# A minibinder against a peptidase A2 domain

The starting design was an 88-residue minibinder directed at a peptidase A2 domain-containing protein from candidate division MSBL1. All structures and binding effects described here were inferred by computation, not observed in experiments.

Target sequence: MDYDKDYFSKKPAPFLEVEISDPKSIQTTSEDAILDSGSFISTIPPHIAEELPLTIRGNPIPIYGELKETVYVCLSFLEFSFYKRIALWKLPKGHAVIGRDILNELKVVLDGKNFNFEIIDC

Starting binder sequence: SPTISVDPNVNPPLAIVEVASGTDEEIRELARRGAHAVIAVLLDRSFVGTIDVRLSDGTRVIFRAEVVRTPLGDGEKRHRITRLERIQ

Computed backbone of the complex, before any changes:
């Protein structure tokens, strides 16, 4: 899978398209997500909660000193689906984040020299 | 809106996905979601069974599915589809 070469100041980053849904619905929306081992939690843009019938559940969590609402979703990409609580976070490009809560359940190979990555089930 | 129902009492287990219409790619994605829904209903077990996507025009698209479920704690889970093969 190729990196996104247009991300922030032309420093390519590993992106893939994810599908987001409420766990009890087949209705989905797509978003580009960055693989970010520096994030302890995965996030989606808040506008997705307006497009889908997502229910805010649980206590807000602090991200960089700000409390963020969380939603329980199905987040899918490739052959994987994750049924889990993630945070609502608005980033400048409007993208989602795949954090360590998901990455620690995968084997990911980042080849920054070739701007390429691979997700391997283990 | 598409609907998913699961019949756990047949062998192998059956998921039925009802949808008005869809492209082949959309139908396959609905089958993928059907496979994941079966595991959510059948608790902690891996799934081997059939996903039946039914369109409102009477068309049926049938998949053989294998899905492995990994619990993550706190009611969270990871599914991995290890096989999703159209058979009809």
């Amino acid at each position: 899978m190729d990196y996104d070469k247009d991300y922030f100041s032309k420093k390519p980053a590993p992106f893939l398209e994810v599908e987001i849904s409420d766990p009890k619905s087949i209705q989905t929306t797509s978003e580009d997500a960055i693989l970010d081992s520096g994030s302890f939690i995965s996030t989606i843009p808040p506008h997705i909660a307006e497009e889908l019938p997502l229910t805010i559940r649980g206590n807000p969590i602090p991200i960089y000193g700000e409390l963020k609402e969380t939603v329980y979703v199905c987040l899918s990409f490739l052959e994987f689906s994750f049924y889990k609580r993630i945070a609502l976070w608005k980033l400048p490009k409007g993208h989602a984040v795949i954090g360590r809560d998901i990455l620690n359940e995968l084997k990911v190979v980042l080849d920054g020299k070739n701007f390429n990555f691979e997700i391997i089930d283990c | 809106s598409p609907t998913i129902s699961v019949d756990p009492n047949v062998n192998p287990p059956l998921a039925i996905v009802e949808v008005a219409s869809g492209t082949d790619e959309e139908i396959r994605e609905l089958a993928r979601r059907g496979a994941h829904a079966v595991i959510a209903v059948l608790l902690d077990r891996s799934f081997v069974g059939t996903i039946d996507v039914r369109l409102s025009d009477g068309t049926r698209v049938i998949f053989r599915a294998e899905v492995v479920r990994t619990p993550l704690g706190d009611g969270e889970k990871r599914h991995r589809i290890t096989r999703l093969e159209r058979i009809q």

The binder's fifth strand lay alongside a target strand, with Lys77, His79 and Ile81 forming backbone hydrogen bonds to target Tyr83, Ser81 and Glu79, respectively. Between them, binder Arg78 and Arg80 rested on target Phe80, and Arg80 formed a salt bridge with target Asp121. From the binder's helix, His36 touched target Ser81, while binder Ile4 and Leu72 met target Ile26 and Glu105.

Each candidate carried replacements in the binder and was compared with the running best, initially this design.

## The paired strand

The first candidate combined R78H, R80H and I81H and was computed to be strongly unfavorable. No reliable pose emerged. Histidine is shorter than arginine and mostly uncharged, so it may have failed to maintain the bridge to target Asp121, although no single replacement could be blamed.

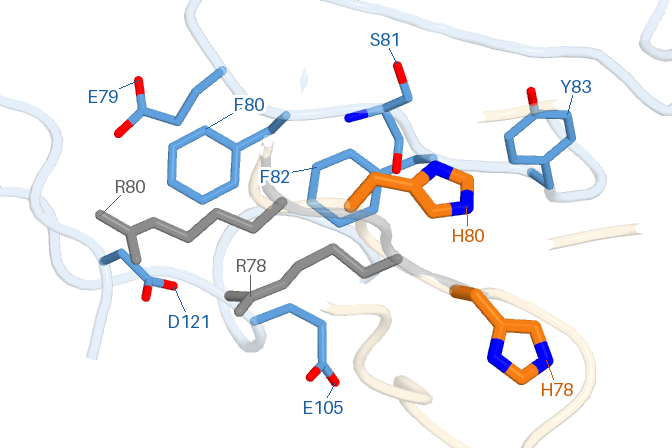
R78H and R80H near target Phe80, Phe82 and Asp121, with old side chains gray, new ones orange and target residues blue. The close-ups each come from a single predicted structure, whose polar contacts are dashed; the description keeps to bonds found in a majority of the models.

G75I, E76Y and R78L together were expected to reduce affinity greatly, and again the binder's placement was uncertain. Binder Gly75 had hydrogen-bonded to target Tyr72, and binder Glu76 to the backbone of target Arg85. A branched residue in place of a flexible glycine may have strained the loop entering the strand.

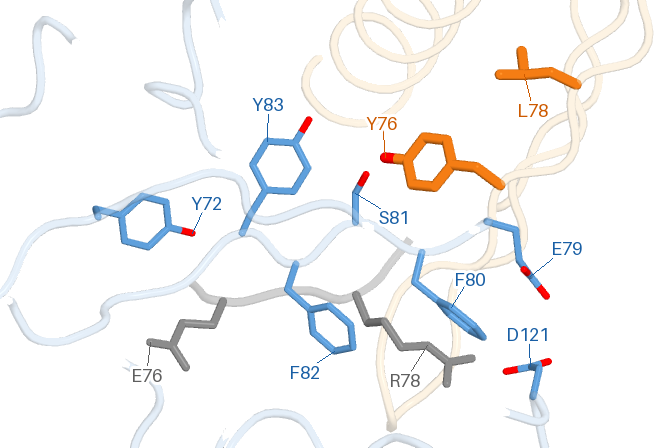
E76Y and R78L near target Tyr72, Phe82 and Tyr83.

## The helix and the strand beside it

With E18D, E25A and G34A, predicted affinity was essentially unchanged, and the starting design was retained. None of these positions, one in the second strand and two in the helix, touched the target consistently before or after.

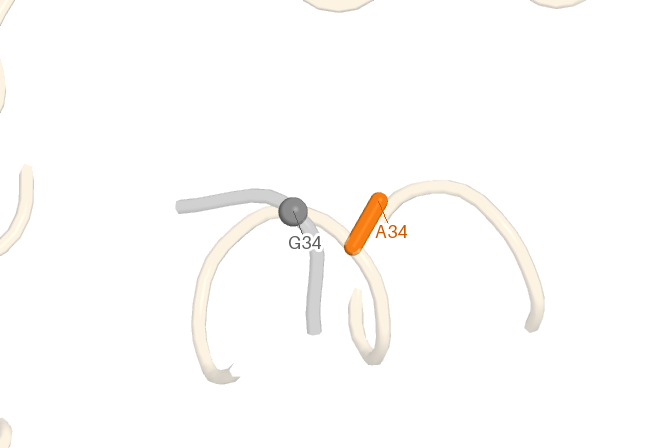
G34A, with no target residue close enough to be drawn.

A40R was computed to be favorable and became the running best. Alanine at this helix position had made no lasting contact. Arginine lay against target Ser21 and Cys74 and hydrogen-bonded to Ser21 and the Ser25 backbone, suggesting that its length and hydrogen-bond donors recruited an unused patch. Binder His36 also gained contacts with target Ser76, Leu78 and Glu79.

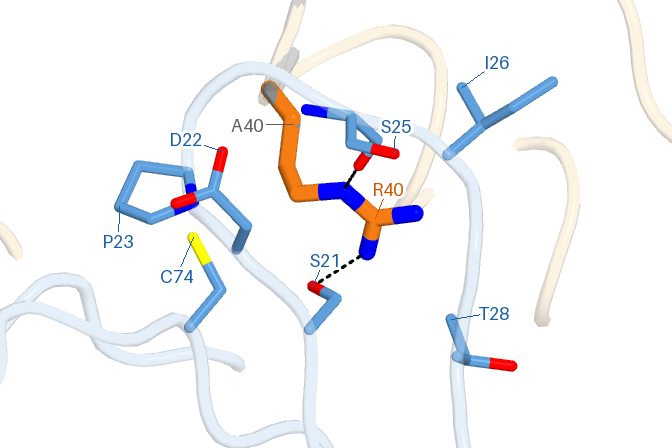
A40R among target Ser21, Ser25 and Cys74.

The strand replacement R80T was expected to reduce affinity. Threonine still touched target Phe80, but target Asp121 lost its salt bridges to both binder Arg80 and binder Arg78. A new bridge from Arg78 to target Glu105 apparently did not compensate.

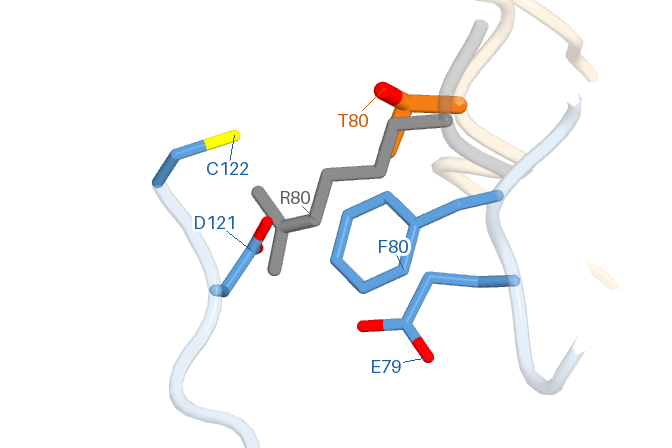
R80T beside target Phe80 and Asp121.

H36F, R78V and H79D, made together, were expected to enhance affinity greatly, and all were carried into the running best. Binder Phe36 covered the same target residues as histidine, Ser76 and Glu79 through Ser81, with a nonpolar ring. Binder Val78, a good strand former, kept contact with target Phe82 while giving up Phe80 and Asp121. Binder Asp79 preserved the backbone pairing and added a hydrogen bond to target Tyr83, and binder Arg32 gained a salt bridge with target Glu79. The credit could not be divided among the replacements.

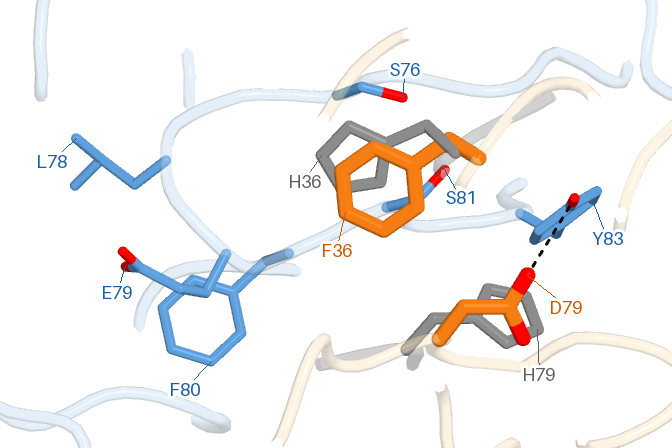
H36F and H79D near target Ser76, Phe80, Ser81 and Tyr83.

E76Y, at the start of the fifth strand, was computed to be unfavorable. Tyrosine lay against target Tyr72, Lys84 and Arg85, but lacked glutamate's salt bridge to Lys84 and hydrogen bond to the Arg85 backbone. Ring packing seemed a poor substitute for polar contacts in this basic corner.

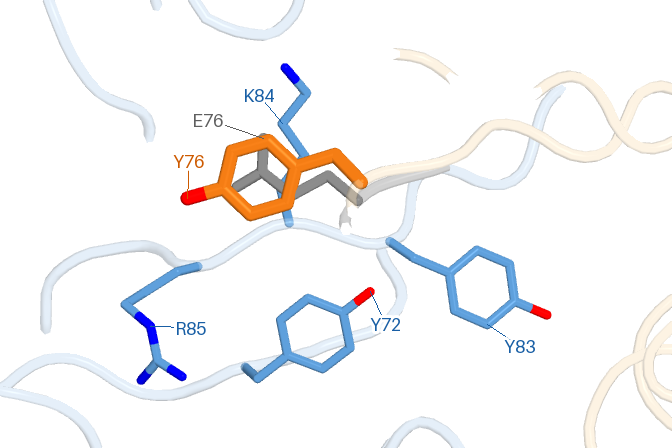
E76Y beside target Tyr72, Lys84 and Arg85.

The combination of I4V, R40K and D79E was expected to reduce affinity sharply. Binder Val4 scarcely reached target Ile26, and binder Val41 lost its contacts with target Ser25 and Ile26. Binder Lys40 and Glu79 largely preserved their predecessors' contacts, so weaker packing around Ile26 was a possible, though incomplete, explanation.

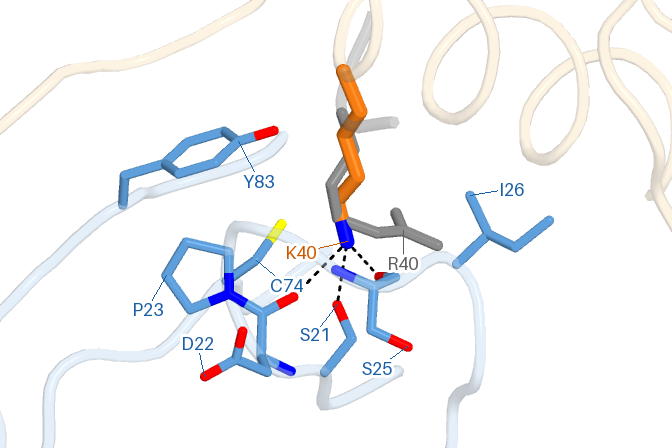
R40K near target Ser21, Asp22, Ser25 and Cys74.

## The flanks and center of the strand pairing

I4L, L72T and E76N were computed to be about neutral together and were not kept. Binder Leu4 and Thr72 still met target Ile26 and Glu105. Binder Asn76 lost the bridge to target Lys84 but hydrogen-bonded to target Tyr72, while binder Asp74 took over the pairing with Lys84, perhaps offsetting the loss.

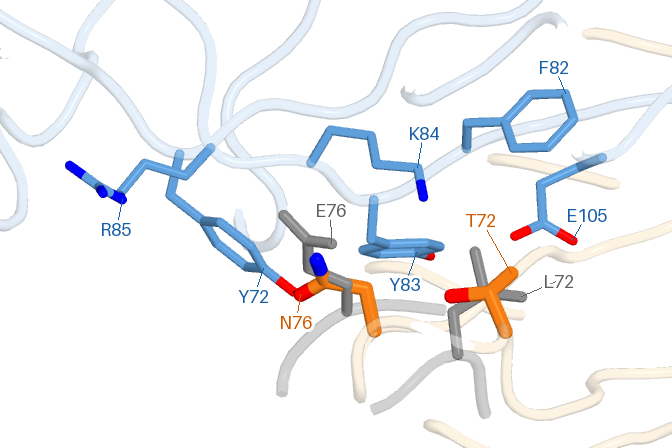
E76N and L72T near target Tyr72, Lys84 and Glu105.

A large reduction in affinity was expected from R69E, V78R and D79H. Binder positions 69 and 79 both lost their hydrogen bonds to the side chain or backbone of target Tyr83. The restored Arg78 regained target Phe80 and Asp121, yet the candidate still fell behind, possibly because Tyr83 was less well held.

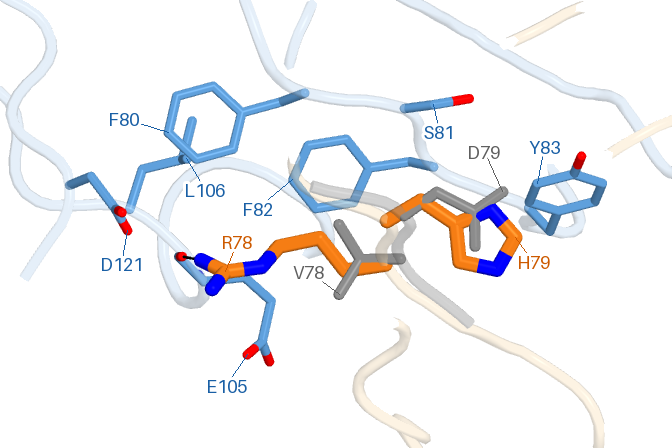
V78R and D79H near target Phe80, Tyr83 and Asp121.

## The helix face and neighboring strand positions

R40I was computed to be unfavorable. Isoleucine touched target Lys24, Ser25 and Ile26, but could not supply arginine's hydrogen bonds and no longer reached target Cys74. This patch appeared to prefer a long polar side chain to a compact hydrophobic one.

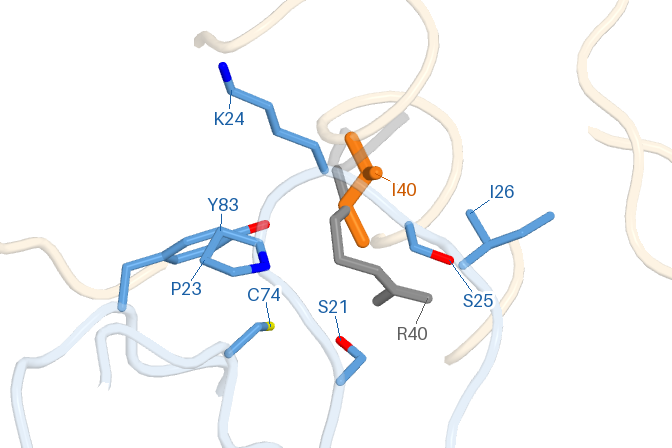
R40I near target Ser21, Lys24, Ser25 and Ile26.

Combining R33N, R40I and D79S was also expected to reduce affinity. Binder Asn33 lost arginine's salt bridge to target Glu19, and binder Ser79 kept only the backbone pairing, releasing target Tyr83. Since R40I had been unfavorable alone, the other replacements could not be judged separately.

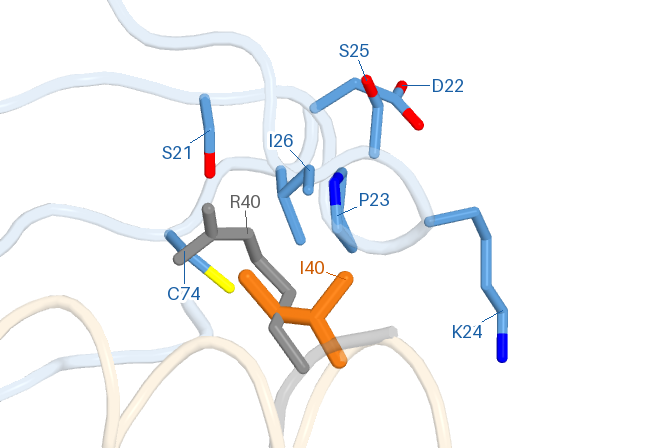
R40I beside target Ser21, Pro23, Ser25 and Cys74.

R33S left the expected affinity about level and was not adopted. Serine exchanged the salt bridge to target Glu19 for a hydrogen bond to the same residue, suggesting that a charge was dispensable at this helix position.

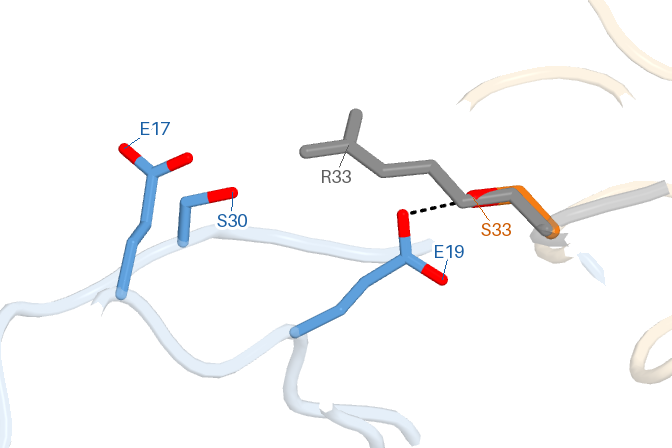
R33S near target Glu17 and Glu19.

For F36T, the computed effect was strongly unfavorable. Where phenylalanine had covered target Ser76, Glu79, Phe80 and Ser81, threonine only grazed the serines, and binder Arg32 lost its bridge to target Glu79. This single replacement pointed to a need for a broad side chain between the helix and the target's sheet.

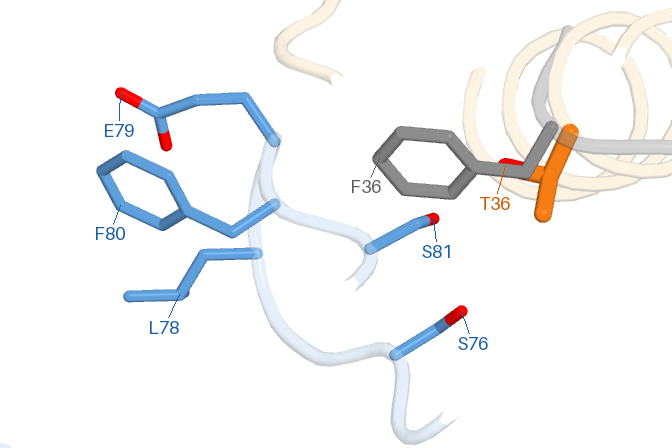
F36T facing target Ser76, Glu79, Phe80 and Ser81.

R80T, now tried with valine at position 78, was again expected to reduce affinity. Contact with target Phe80 survived while the salt bridge to target Asp121 disappeared. The same loss in both backgrounds supported a role for that charge pair.

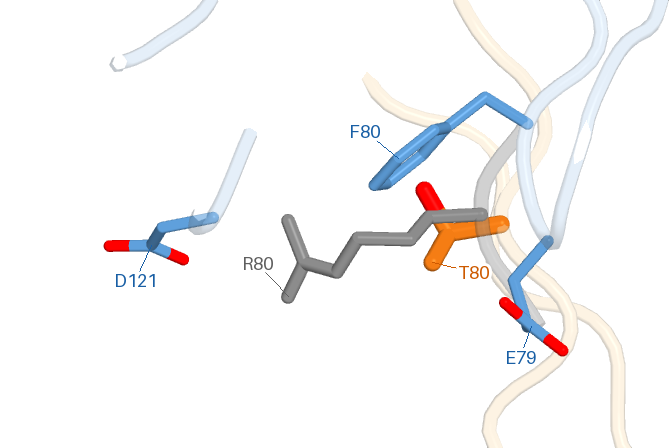
R80T near target Glu79, Phe80 and Asp121.

Together, L72K, K77L and D79L were computed to be highly unfavorable, and the binder settled in a different pose. Binder Lys72 made no steady contact, whereas leucine had touched target Glu105. The new leucines kept the backbone pairing and lay against target Tyr83, but Leu79 could not replace aspartate's hydrogen bond to it. The shifted pose made the cause hard to assign.

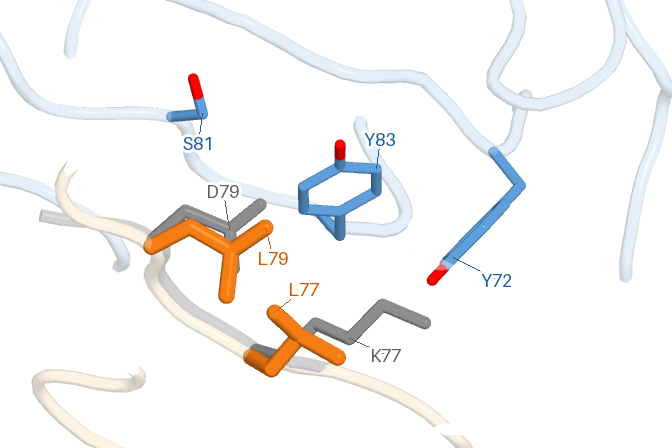
D79L and K77L near target Tyr72, Ser81 and Tyr83.

Affinity was expected to fall with R33Y. Tyrosine left target Glu19 for Thr28 and the Ile26 backbone, and binder Arg32 and Ile81 both lost contact with target Glu79. Because serine had been tolerated, bulk or the absence of any bond to Glu19 seemed a likelier cause than loss of charge.

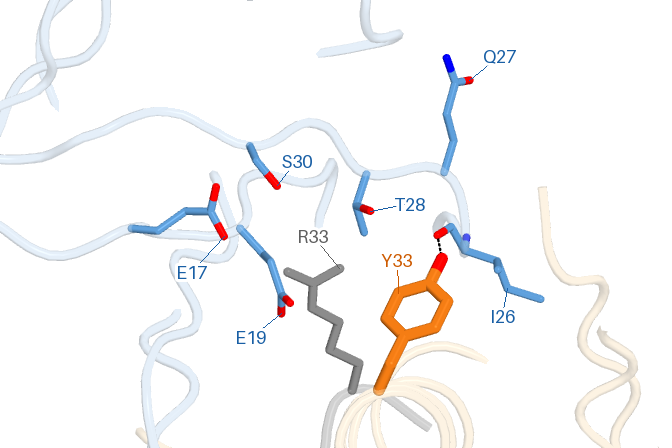
R33Y near target Glu19, Ile26 and Thr28.

F36H, K77M and V78R were expected to reduce affinity considerably. Binder His36 hydrogen-bonded to target Ser81 but no longer covered target Ser76 or Glu79, and binder Val41 lost target Ser25 and Ile26. Binder Met77 preserved the strand pairing, while Arg78 regained target Phe80. Poorer helix packing was a plausible cause, though it was not isolated.

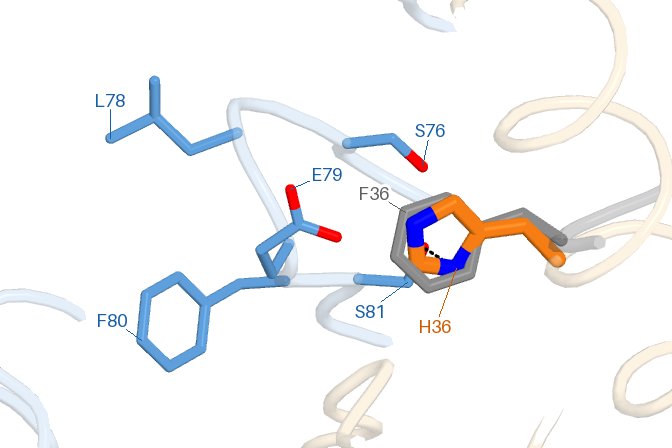
F36H beside target Ser76, Glu79, Phe80 and Ser81.

## What the target wants from a binder

The best design overall carried H36F, A40R, R78V and H79D. It had a confidently modelled interface and was computed to be far more favorable than the start.

Final binder sequence: SPTISVDPNVNPPLAIVEVASGTDEEIRELARRGAFAVIRVLLDRSFVGTIDVRLSDGTRVIFRAEVVRTPLGDGEKVDRITRLERIQ

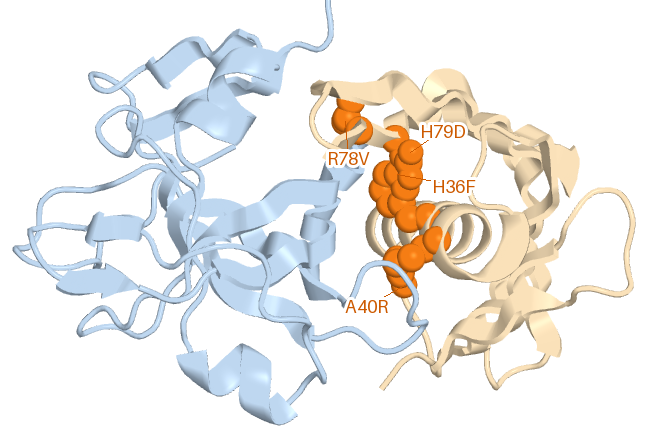
The final complex, with the target pale blue, the binder pale orange and side chains that differ from the start shown as orange spheres.

The predictions favored a binder that paired with the target strand from Glu79 to Tyr83 and pressed a helix against the adjoining surface. In that helix, they favored a broad aromatic ring at position 36, over target Ser76, Phe80 and Ser81, and arginine at position 40 to hydrogen-bond with target Ser21 and Ser25. In the binder's strand, they favored arginine at 80 opposite target Asp121 and a polar residue at 76, with an acidic group there or nearby for target Lys84. Binder Val78 on target Phe82 and binder Asp79 bonded to target Tyr83 belonged to the preferred combination, but were never tested alone.

Binder position 33 tolerated serine, and positions 4 and 72 accepted leucine and threonine in combination. The predictions argued against a small residue at 36, a compact hydrophobic one at 40, tyrosine at 33 or 76, and giving up the long, positively charged side chain at 80.